# Designing a minibinder for bacterial uracil phosphoribosyltransferase

The target is a bacterial uracil phosphoribosyltransferase, an enzyme that recycles uracil into the nucleotide UMP. The site combines an exposed strand near its N-terminus with a neighboring helix rich in charged residues.

Target sequence: MELSINKTKKLIVCTHPLISNNLAILRNKNTPSENFRRAVQKIAHVLFYKATKNLPVSTTSIETPLTTLKAEIIAPDAEIIIAPILRAGLIFSDAALEILPQARIHHIGLYRDEETLKPVPYYNNLPPSFKSPDRTFIYLLDPMLATGGSAVAAVKMFTEMNIPQENITFVSLISSPEGIERLTSKYDSINIVTASVDSGLNEIGYILPGLGDAGDRAFNTSY

Starting binder, 65 residues: MTEEEVLAVQVKAFRPALAVAEAAKRASGDPGASVTVTVEVELPVFDDETGEVRMERIQYPIEID

Predicted complex (target, then binder):
């Protein structure tokens, strides 16, 4: 067996008193959907600030009312893609666009077959190709990184379009060790930014302690 | 080894690496500090194309920010 030093896993766990406070709100089973969504938005702003810290910048001249200076802006040739994984990833969309108003949004339709636990694609409106894949940056959004199956399927869509793994970031509220390892064992150079790594998964693939079903809680469909 | 058995081994190595990173953040005593712990571990890896398992040296840079 030949060993090499060529596998690097990138994980950022974002901590902050405001994240802890809002995670507690999300985890509380009695939190109504309205307050759940608001707590998600507060956490999402922090996650996106951390997730975007390495976006390329360029220098441009800016005129203030008093003088001219050279200032840094996000590089105009950087294509920024926000890709919410439907349905639960939608809860991140407003915060993402508020932080990244120049971004394009491409929704990714995947659901989990409850018997096989495998993802089943049903929707995307991705273009046939990206003009400059090396300068295209993907932010995949899913509040729960559970088994990792949907994450792997979504990342595959972009790597098949020649997006470098280093330009792909998976953003979650809560991740399991199993989901993190499945994703990074398939794609060893992607970035993962999360607010919490929980204990693990139960027998049916739910994160423990978790917060239940993020989509149902955010969109008030817990019948 | 099956793919799921390989994953289970990788998870077993990940859990203590994360715990070390979390402990280092707590020990810093500075909630504004970003702490990165990089753990290098030799672990089995499953090759999707061949179905074979090989040992690889994997780096775990875990940042607690």
């Amino acid at each position: 067996m030949e060993l090499s030093i060529n596998k690097t896993k990138k994980l950022i766990v974002c901590t902050h008193p405001l994240i802890s406070n809002n995670l507690a709100i999300l985890r509380n089973k009695n939190t109504p959907s309205e307050n759940f969504r608001r707590a998600v938005q507060k956490i999402a702003h922090v996650l996106f600030y951390k997730a975007t810290k390495n976006l390329p910048v360029s220098t441009t001249s800016i005129e203030t009312p008093l003088t001219t200076l050279k200032a840094e802006i996000i590089a105009p040739d950087a294509e920024i893609i926000i890709a919410p994984i439907l349905r639960a990833g939608l809860i991140f969309s407003d915060a993402a666009l508020e932080i990244l108003p120049q971004a394009r949004i491409h929704h990714i339709g995947l659901y989990r077959d409850e018997e096989t636990l495998k993802p089943v694609p049903y929707y995307n409106n991705l273009p046939p190709s990206f003009k400059s894949p090396d300068r295209t940056f993907i932010y995949l959004l899913d509040p729960m990184l559970a088994t990792g199956g949907s994450a792997v399927a979504a990342v595959k869509m972009f790597t098949e379009m020649n997006i470098p793994q280093e330009n792909i970031t998976f953003v979650s509220l809560i991740s399991s060790p199993e989901g993190i390892e499945r994703l990074t064992s398939k794609y060893d150079s992607i970035n993962i930014v999360t607010a919490s790594v929980d204990s693990g998964l139960n027998e049916i693939g739910y994160i423990l302690p978790g917060l239940g079903d993020a989509g149902d809680r955010a969109f008030n469909t817990s019948y | 080894m099956t793919e799921e058995e390989v994953l289970a081994v990788q998870v077993k190595a990940f859990r203590p690496a994360l715990a070390v990173a979390e402990a280092a953040k707590r020990a810093s005593g500075d909630p504004g500090a970003s702490v990165t712990v990089t753990v290098e571990v030799e672990l089995p890896v499953f090759d999707d194309e061949t179905g074979e398992v090989r040992m690889e040296r994997i780096q775990y840079p875990i940042e607690i920010d």

The binder's second strand, roughly residues 56 to 65, runs along target Lys7 to Val13 and pairs with it through backbone hydrogen bonds. The binder's first helix lies against target Pro177 to Lys186. Each step mutates the best design so far, called the template, and is compared with it. Every structure and binding outcome here is a computational prediction, with no measurement behind it.

1. Lys25→Arg + Tyr60→Trp ranks worse. Either residue at binder position 25 only grazes target Thr15. Like the tyrosine, Trp60 lies against target Lys9 and hydrogen-bonds to Glu181. Nearby, however, binder Phe14 loses target Val197, and Pro61 loses its backbone bond to target Leu11. The larger ring may be nudging its neighbors out of place, though the mutations are not tested separately.

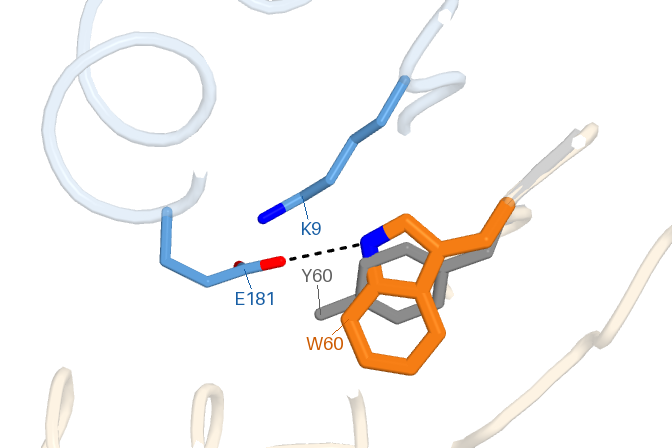
Tyr60→Trp beside target Lys9 and Glu181, with the old side chain in gray, the new one in orange and target residues in blue. Only one of the repeated predictions is pictured each time, with dashes for its possible hydrogen bonds; the text counts only contacts that most of the models share.

2. With Glu4→Thr, predicted binding is reduced. The glutamate in the binder's helix forms a salt bridge with target Arg182, whereas the short, neutral threonine finds no lasting partner. Binder Glu3, Arg15 and Glu63 also lose their salt bridges, to target Lys186, Glu178 and Lys53, suggesting that this charge pair helps seat the whole binder.

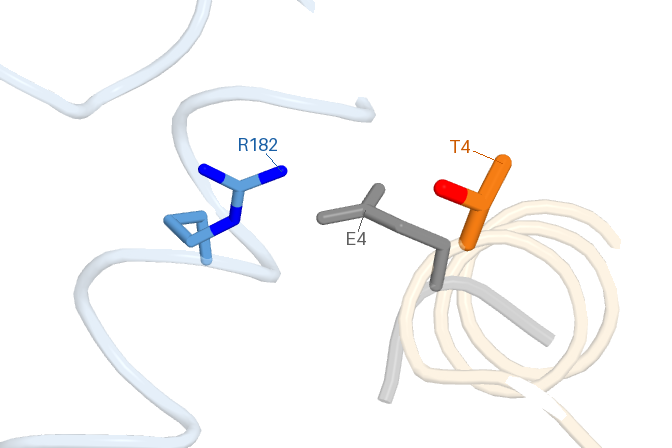
Glu4→Thr with target Arg182.

3. Glu3→Ile is also predicted to be deleterious. Binder Glu3 pairs with target Lys186, a bridge that a hydrocarbon side chain cannot make. The model cannot place the mutant reliably, so the lost charge is a likely explanation only. The starting design remains the template.

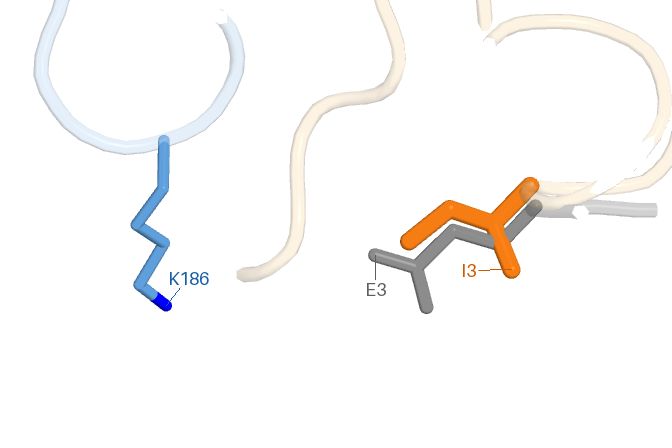
Glu3→Ile with target Lys186.

4. Gln10→His + Asp65→Asn is expected to enhance affinity greatly. Binder His10 keeps the glutamine's contact with target Glu181 and adds a hydrogen bond to Lys9, linking the target's helix and strand. At the binder's C-terminus, Asn65 trades a salt bridge with target Lys50 for a hydrogen bond, and its backbone now bonds to Thr15 as well as Val13. Either change could contribute, and both enter the template.

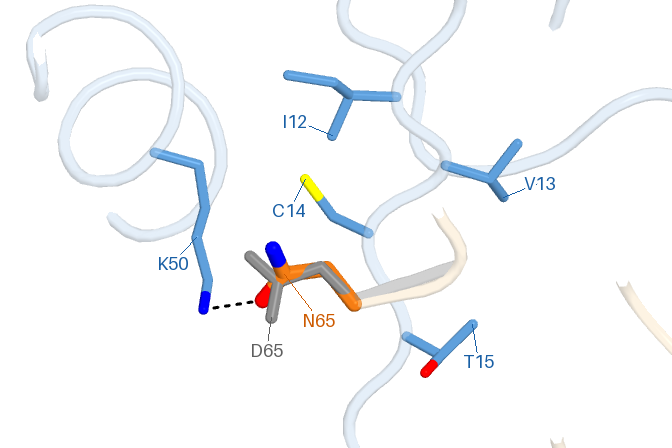
Asp65→Asn with target Ile12 to Thr15 and Lys50.

5. Leu18→Ser + Ile58→Leu ranks far worse. In the template, binder Leu18 covers target Val197, and Ile58 rests against target Lys7 and Lys9. No dependable binding position emerges for the mutant. Serine gives up a hydrophobic surface, and leucine generally suits a strand less well than β-branched isoleucine, so either could be responsible.

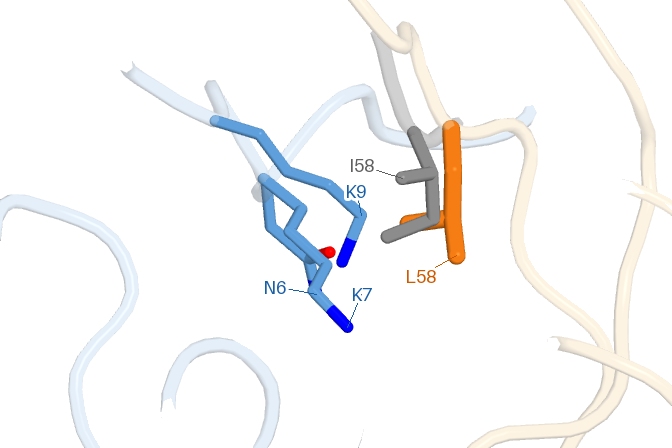
Ile58→Leu with target Asn6, Lys7 and Lys9.

6. His10→Lys + Glu56→Ser makes the binder much less likely to bind, by the model. Binder Lys10 still touches target Glu181, but hydrogen-bonds to Ser185 in place of Lys9. Ser56 drops the glutamate's contact with target Lys7. The adjoining strand loosens too: binder Arg57 loses its backbone bond to Lys7, and Ile58 leaves Lys7 and Lys9. Binder Tyr60 gains contacts, evidently without compensating. Both mutations make the binder more positive beside a lysine-rich strand, which may be part of the cost.

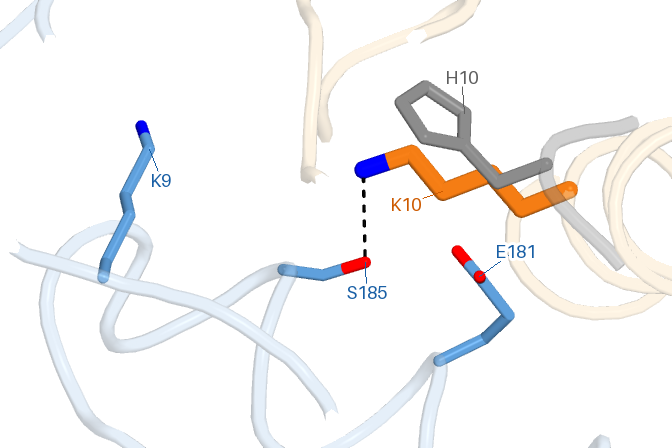
His10→Lys with target Lys9, Glu181 and Ser185.

7. For Pro61→Val, predicted binding is improved. Binder Pro61 touches target Thr8, Lys9 and Lys10, but proline has no backbone NH to donate. Valine supplies one, adding a backbone bond to Lys9 while keeping the bond to Leu11 and the contact with Thr8. Binder Gln59 also gains a hydrogen bond to Thr8. Better strand pairing seems to outweigh the lost side-chain contacts, and Val61 joins the template.

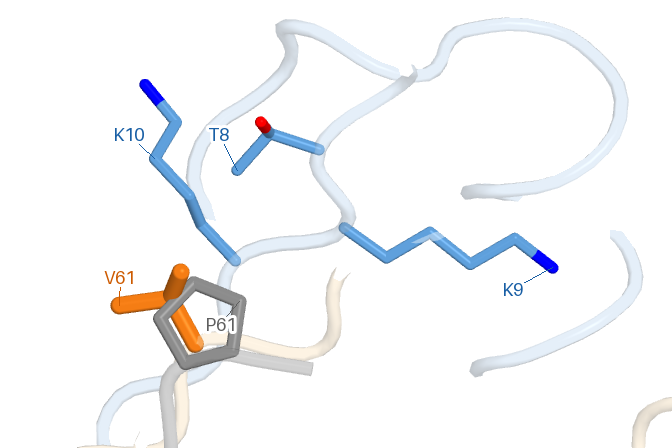
Pro61→Val with target Thr8, Lys9 and Lys10.

8. Glu63→Arg is predicted to be neutral. Both residues make backbone bonds to target Leu11 and Val13 and lean on Ile12. The arginine brings a positive charge close to target Lys53 without an evident penalty, suggesting that this position works mainly through its backbone. The template keeps Glu63.

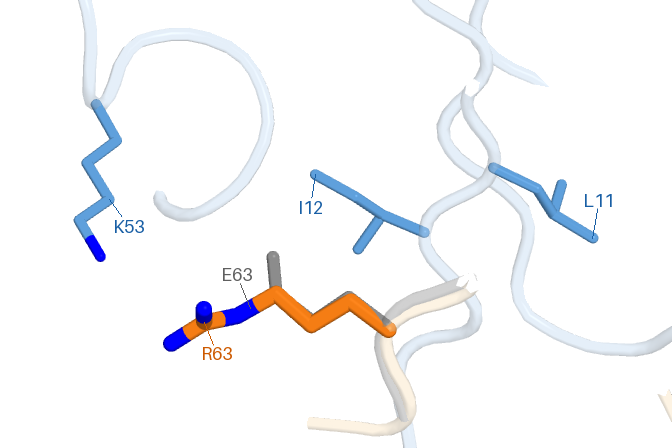
Glu63→Arg with target Leu11, Ile12 and Lys53.

9. Phe14→Tyr + Arg57→Glu is expected to reduce affinity sharply. Binder Phe14 nestles among target Leu11, Pro177, Ile180, Glu181 and Val197, and tyrosine keeps only Ile180 and Glu181. At binder position 57, the backbone bond moves from target Lys7 to Asn6, and the glutamate touches Ile5. Further contacts appear around that end of the strand. A hydroxyl fitting poorly into a largely hydrophobic pocket is a plausible cause, although Glu57 may share the blame.

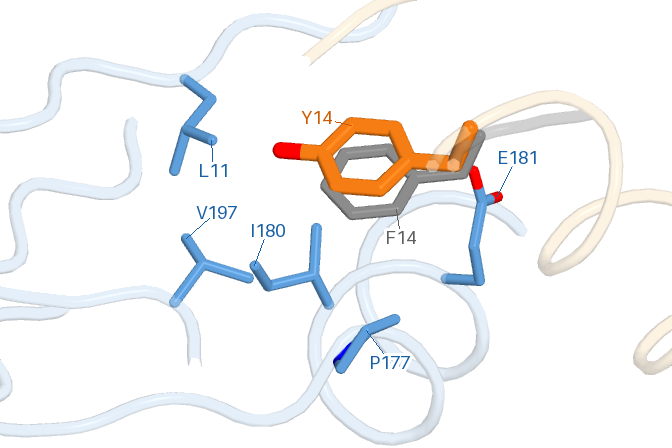
Phe14→Tyr with target Leu11, Pro177, Ile180, Glu181 and Val197.

10. Arg57→Thr + Asn65→Met leaves predicted binding essentially unchanged. Binder Thr57 also shifts its backbone bond from target Lys7 to Asn6, so that shift need not be costly. Met65 preserves the backbone bonds to target Val13 and Thr15 and the contact with Lys50, while reaching Ile12 and Cys14. The added hydrophobic contact brings no net gain in this pairing, and neither mutation is kept.

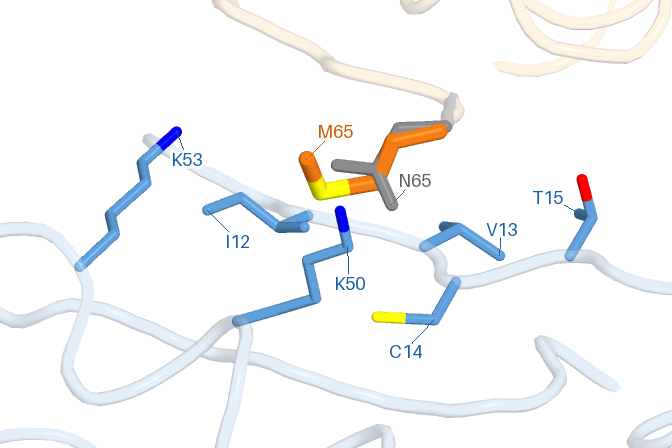
Asn65→Met with target Ile12 to Thr15, Lys50 and Lys53.

11. The pair Gln59→Trp + Tyr60→Asn ranks worse. Binder Trp59 retains the backbone bonds to target Lys7 and Lys9, but exchanges a hydrogen bond to Thr8 for contact with Asn6. Asn60 hardly reaches target Lys9 and Glu181, which the tyrosine engages well. Each position loses a side-chain hydrogen bond, and either loss could matter.

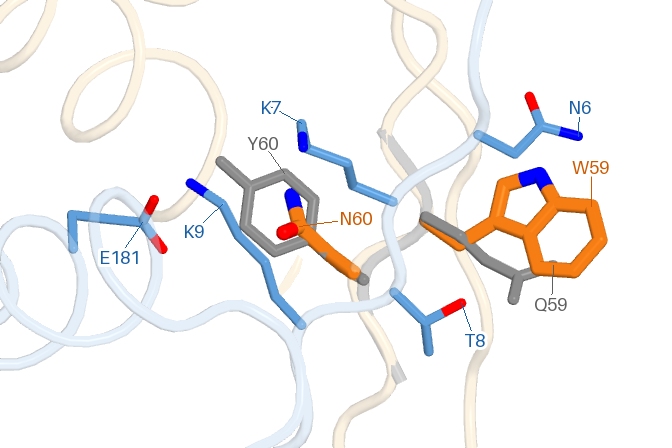
Gln59→Trp + Tyr60→Asn with target Asn6 to Lys9 and Glu181.

12. Predicted binding is about the same with Gln59→Glu. Glutamate has nearly the shape of glutamine and reproduces both the backbone bonds to target Lys7 and Lys9 and the hydrogen bond to Thr8. Its charge finds no salt bridge despite the nearby lysines. Gln59 stays in the template.

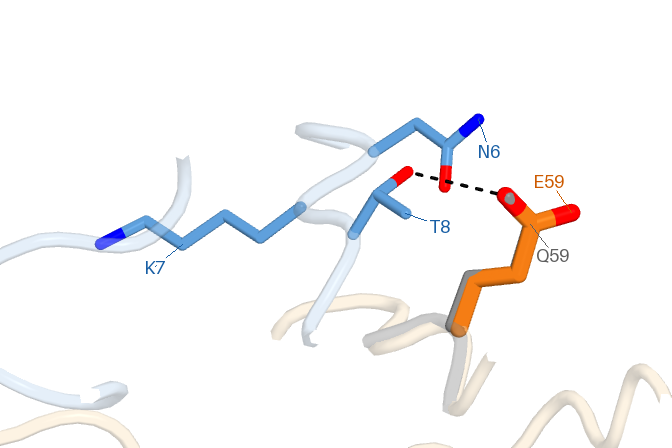
Gln59→Glu with target Asn6, Lys7 and Thr8.

13. Tyr60→Asp is predicted to be strongly deleterious. The binder's tyrosine spans target Lys9 and Glu181 and hydrogen-bonds to the latter. The mutant's placement is too uncertain to read, but aspartate would remove the ring and put a negative charge near Glu181. This lone mutation supports the idea that the shortened side chain at position 60 hurts in step 11.

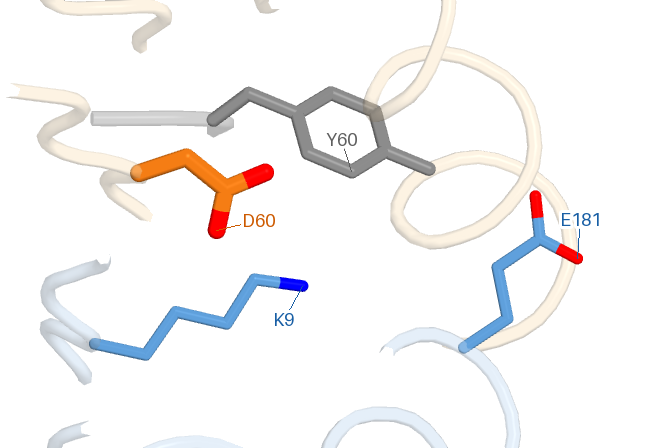
Tyr60→Asp with target Lys9 and Glu181.

14. With His10→Phe + Arg57→Trp, the design ranks much worse, and the model gives no trustworthy arrangement of the complex. Phenylalanine cannot reproduce the hydrogen bond from binder His10 to target Lys9. Tryptophan adds bulk where binder Arg57 pairs with the backbone of target Lys7. The two effects cannot be separated.

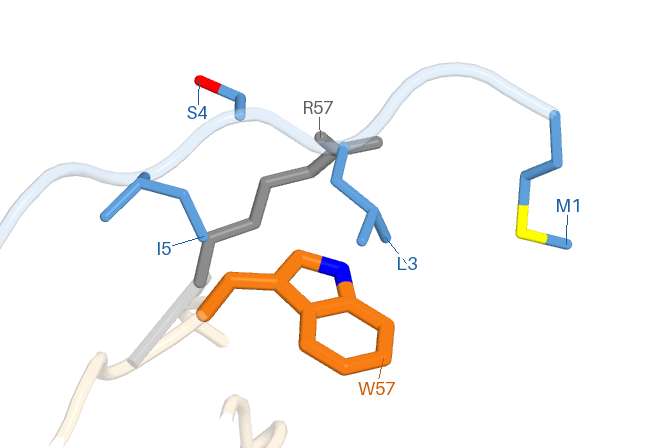
Arg57→Trp with target Met1, Leu3, Ser4 and Ile5.

15. Phe14→Pro is expected to reduce affinity greatly. It removes the ring that fills the pocket between target Leu11, Pro177, Ile180 and Val197, and puts a helix-breaking residue in the middle of the binder's helix. The resulting complex is poorly defined, so an empty pocket and a distorted helix are both possible causes.

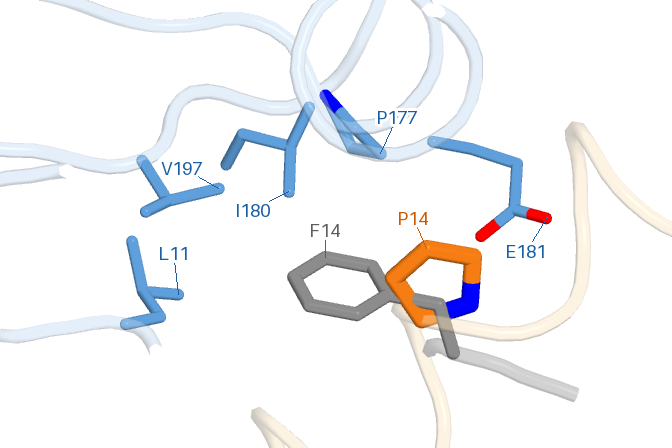
Phe14→Pro with target Leu11, Pro177, Ile180, Glu181 and Val197.

16. Val20→Lys + Asn65→Asp is predicted to be beneficial. Binder position 20 has no persistent target contact before or after. Asp65 restores the salt bridge to target Lys50 while keeping the backbone bonds to Val13 and Thr15, and binder Glu63 now pairs with Lys50 too. These charge pairs could explain the gain, though Lys20 may act indirectly. The return to aspartate also hints that His10 drives the gain in step 4. Both mutations enter the template.

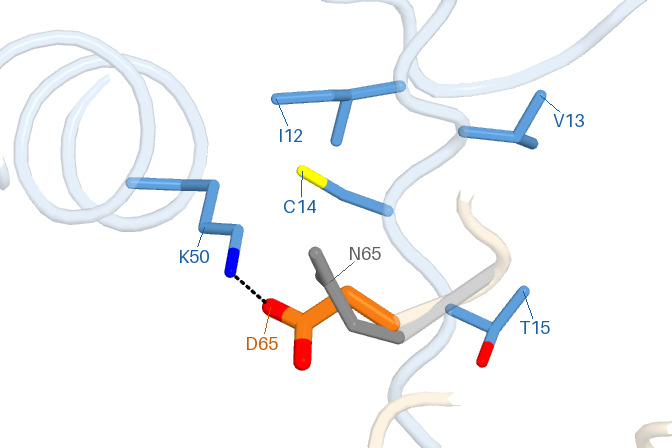
Asn65→Asp with target Ile12 to Thr15 and Lys50.

17. For Phe14→Trp + Val61→Arg, predicted binding is reduced. Binder Trp14 keeps target Leu11 and Ile180, reaches Lys9 and Thr184 and hydrogen-bonds to Glu181, but leaves Pro177 and Val197. Arg61 holds the backbone bonds while losing contact with target Thr8. Binder Arg15 and Gln59 gain contacts, yet Glu3 and Glu4 lose their salt bridges and Leu7 leaves target Glu181. The larger ring may displace the helix, although Arg61 could also contribute.

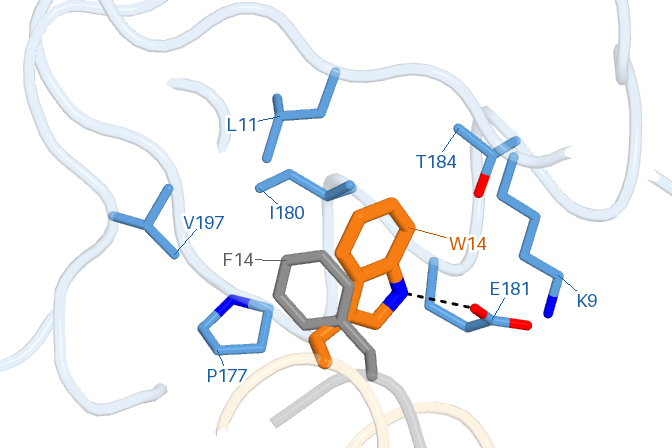
Phe14→Trp with target Lys9, Leu11, Pro177, Ile180, Glu181, Thr184 and Val197.

The best design comes from step 16. It carries Gln10→His + Val20→Lys + Pro61→Val, with position 65 back at its original aspartate. It ranks far better than the start, and its interface is predicted with confidence.

Final binder: MTEEEVLAVHVKAFRPALAKAEAAKRASGDPGASVTVTVEVELPVFDDETGEVRMERIQYVIEID

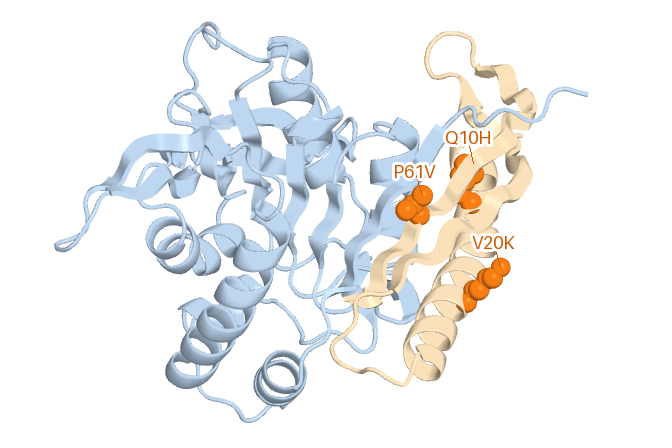
The final complex, with the target in pale blue, the binder in pale orange and the side chains that differ from the start as orange spheres.

For this target, the predictions favor a binder strand that pairs continuously from target Asn6 to Thr15. Binder position 61 does better with valine, which has a free backbone NH, than with proline. Position 59 accepts glutamine or glutamate for the bond to target Thr8, and position 63 tolerates either charge.

Between the target's strand and helix, the model prefers closely fitted rings: binder Phe14 in the hydrophobic pocket, Tyr60 across target Lys9 and Glu181, and His10 bridging the same pair. Binder Leu7, Val11, Leu18 and Ile58 supply the surrounding hydrophobic contact. At the edges, it favors acidic residues at binder positions 3, 4 and probably 65, facing target Lys186, Arg182 and Lys50.

The predictions argue against removing the acids at positions 3 and 4, putting proline at 14, or shrinking Tyr60 to a small polar residue. Larger rings at 14 or 60 and replacements for His10 also look unfavorable, though that evidence comes only from paired mutations.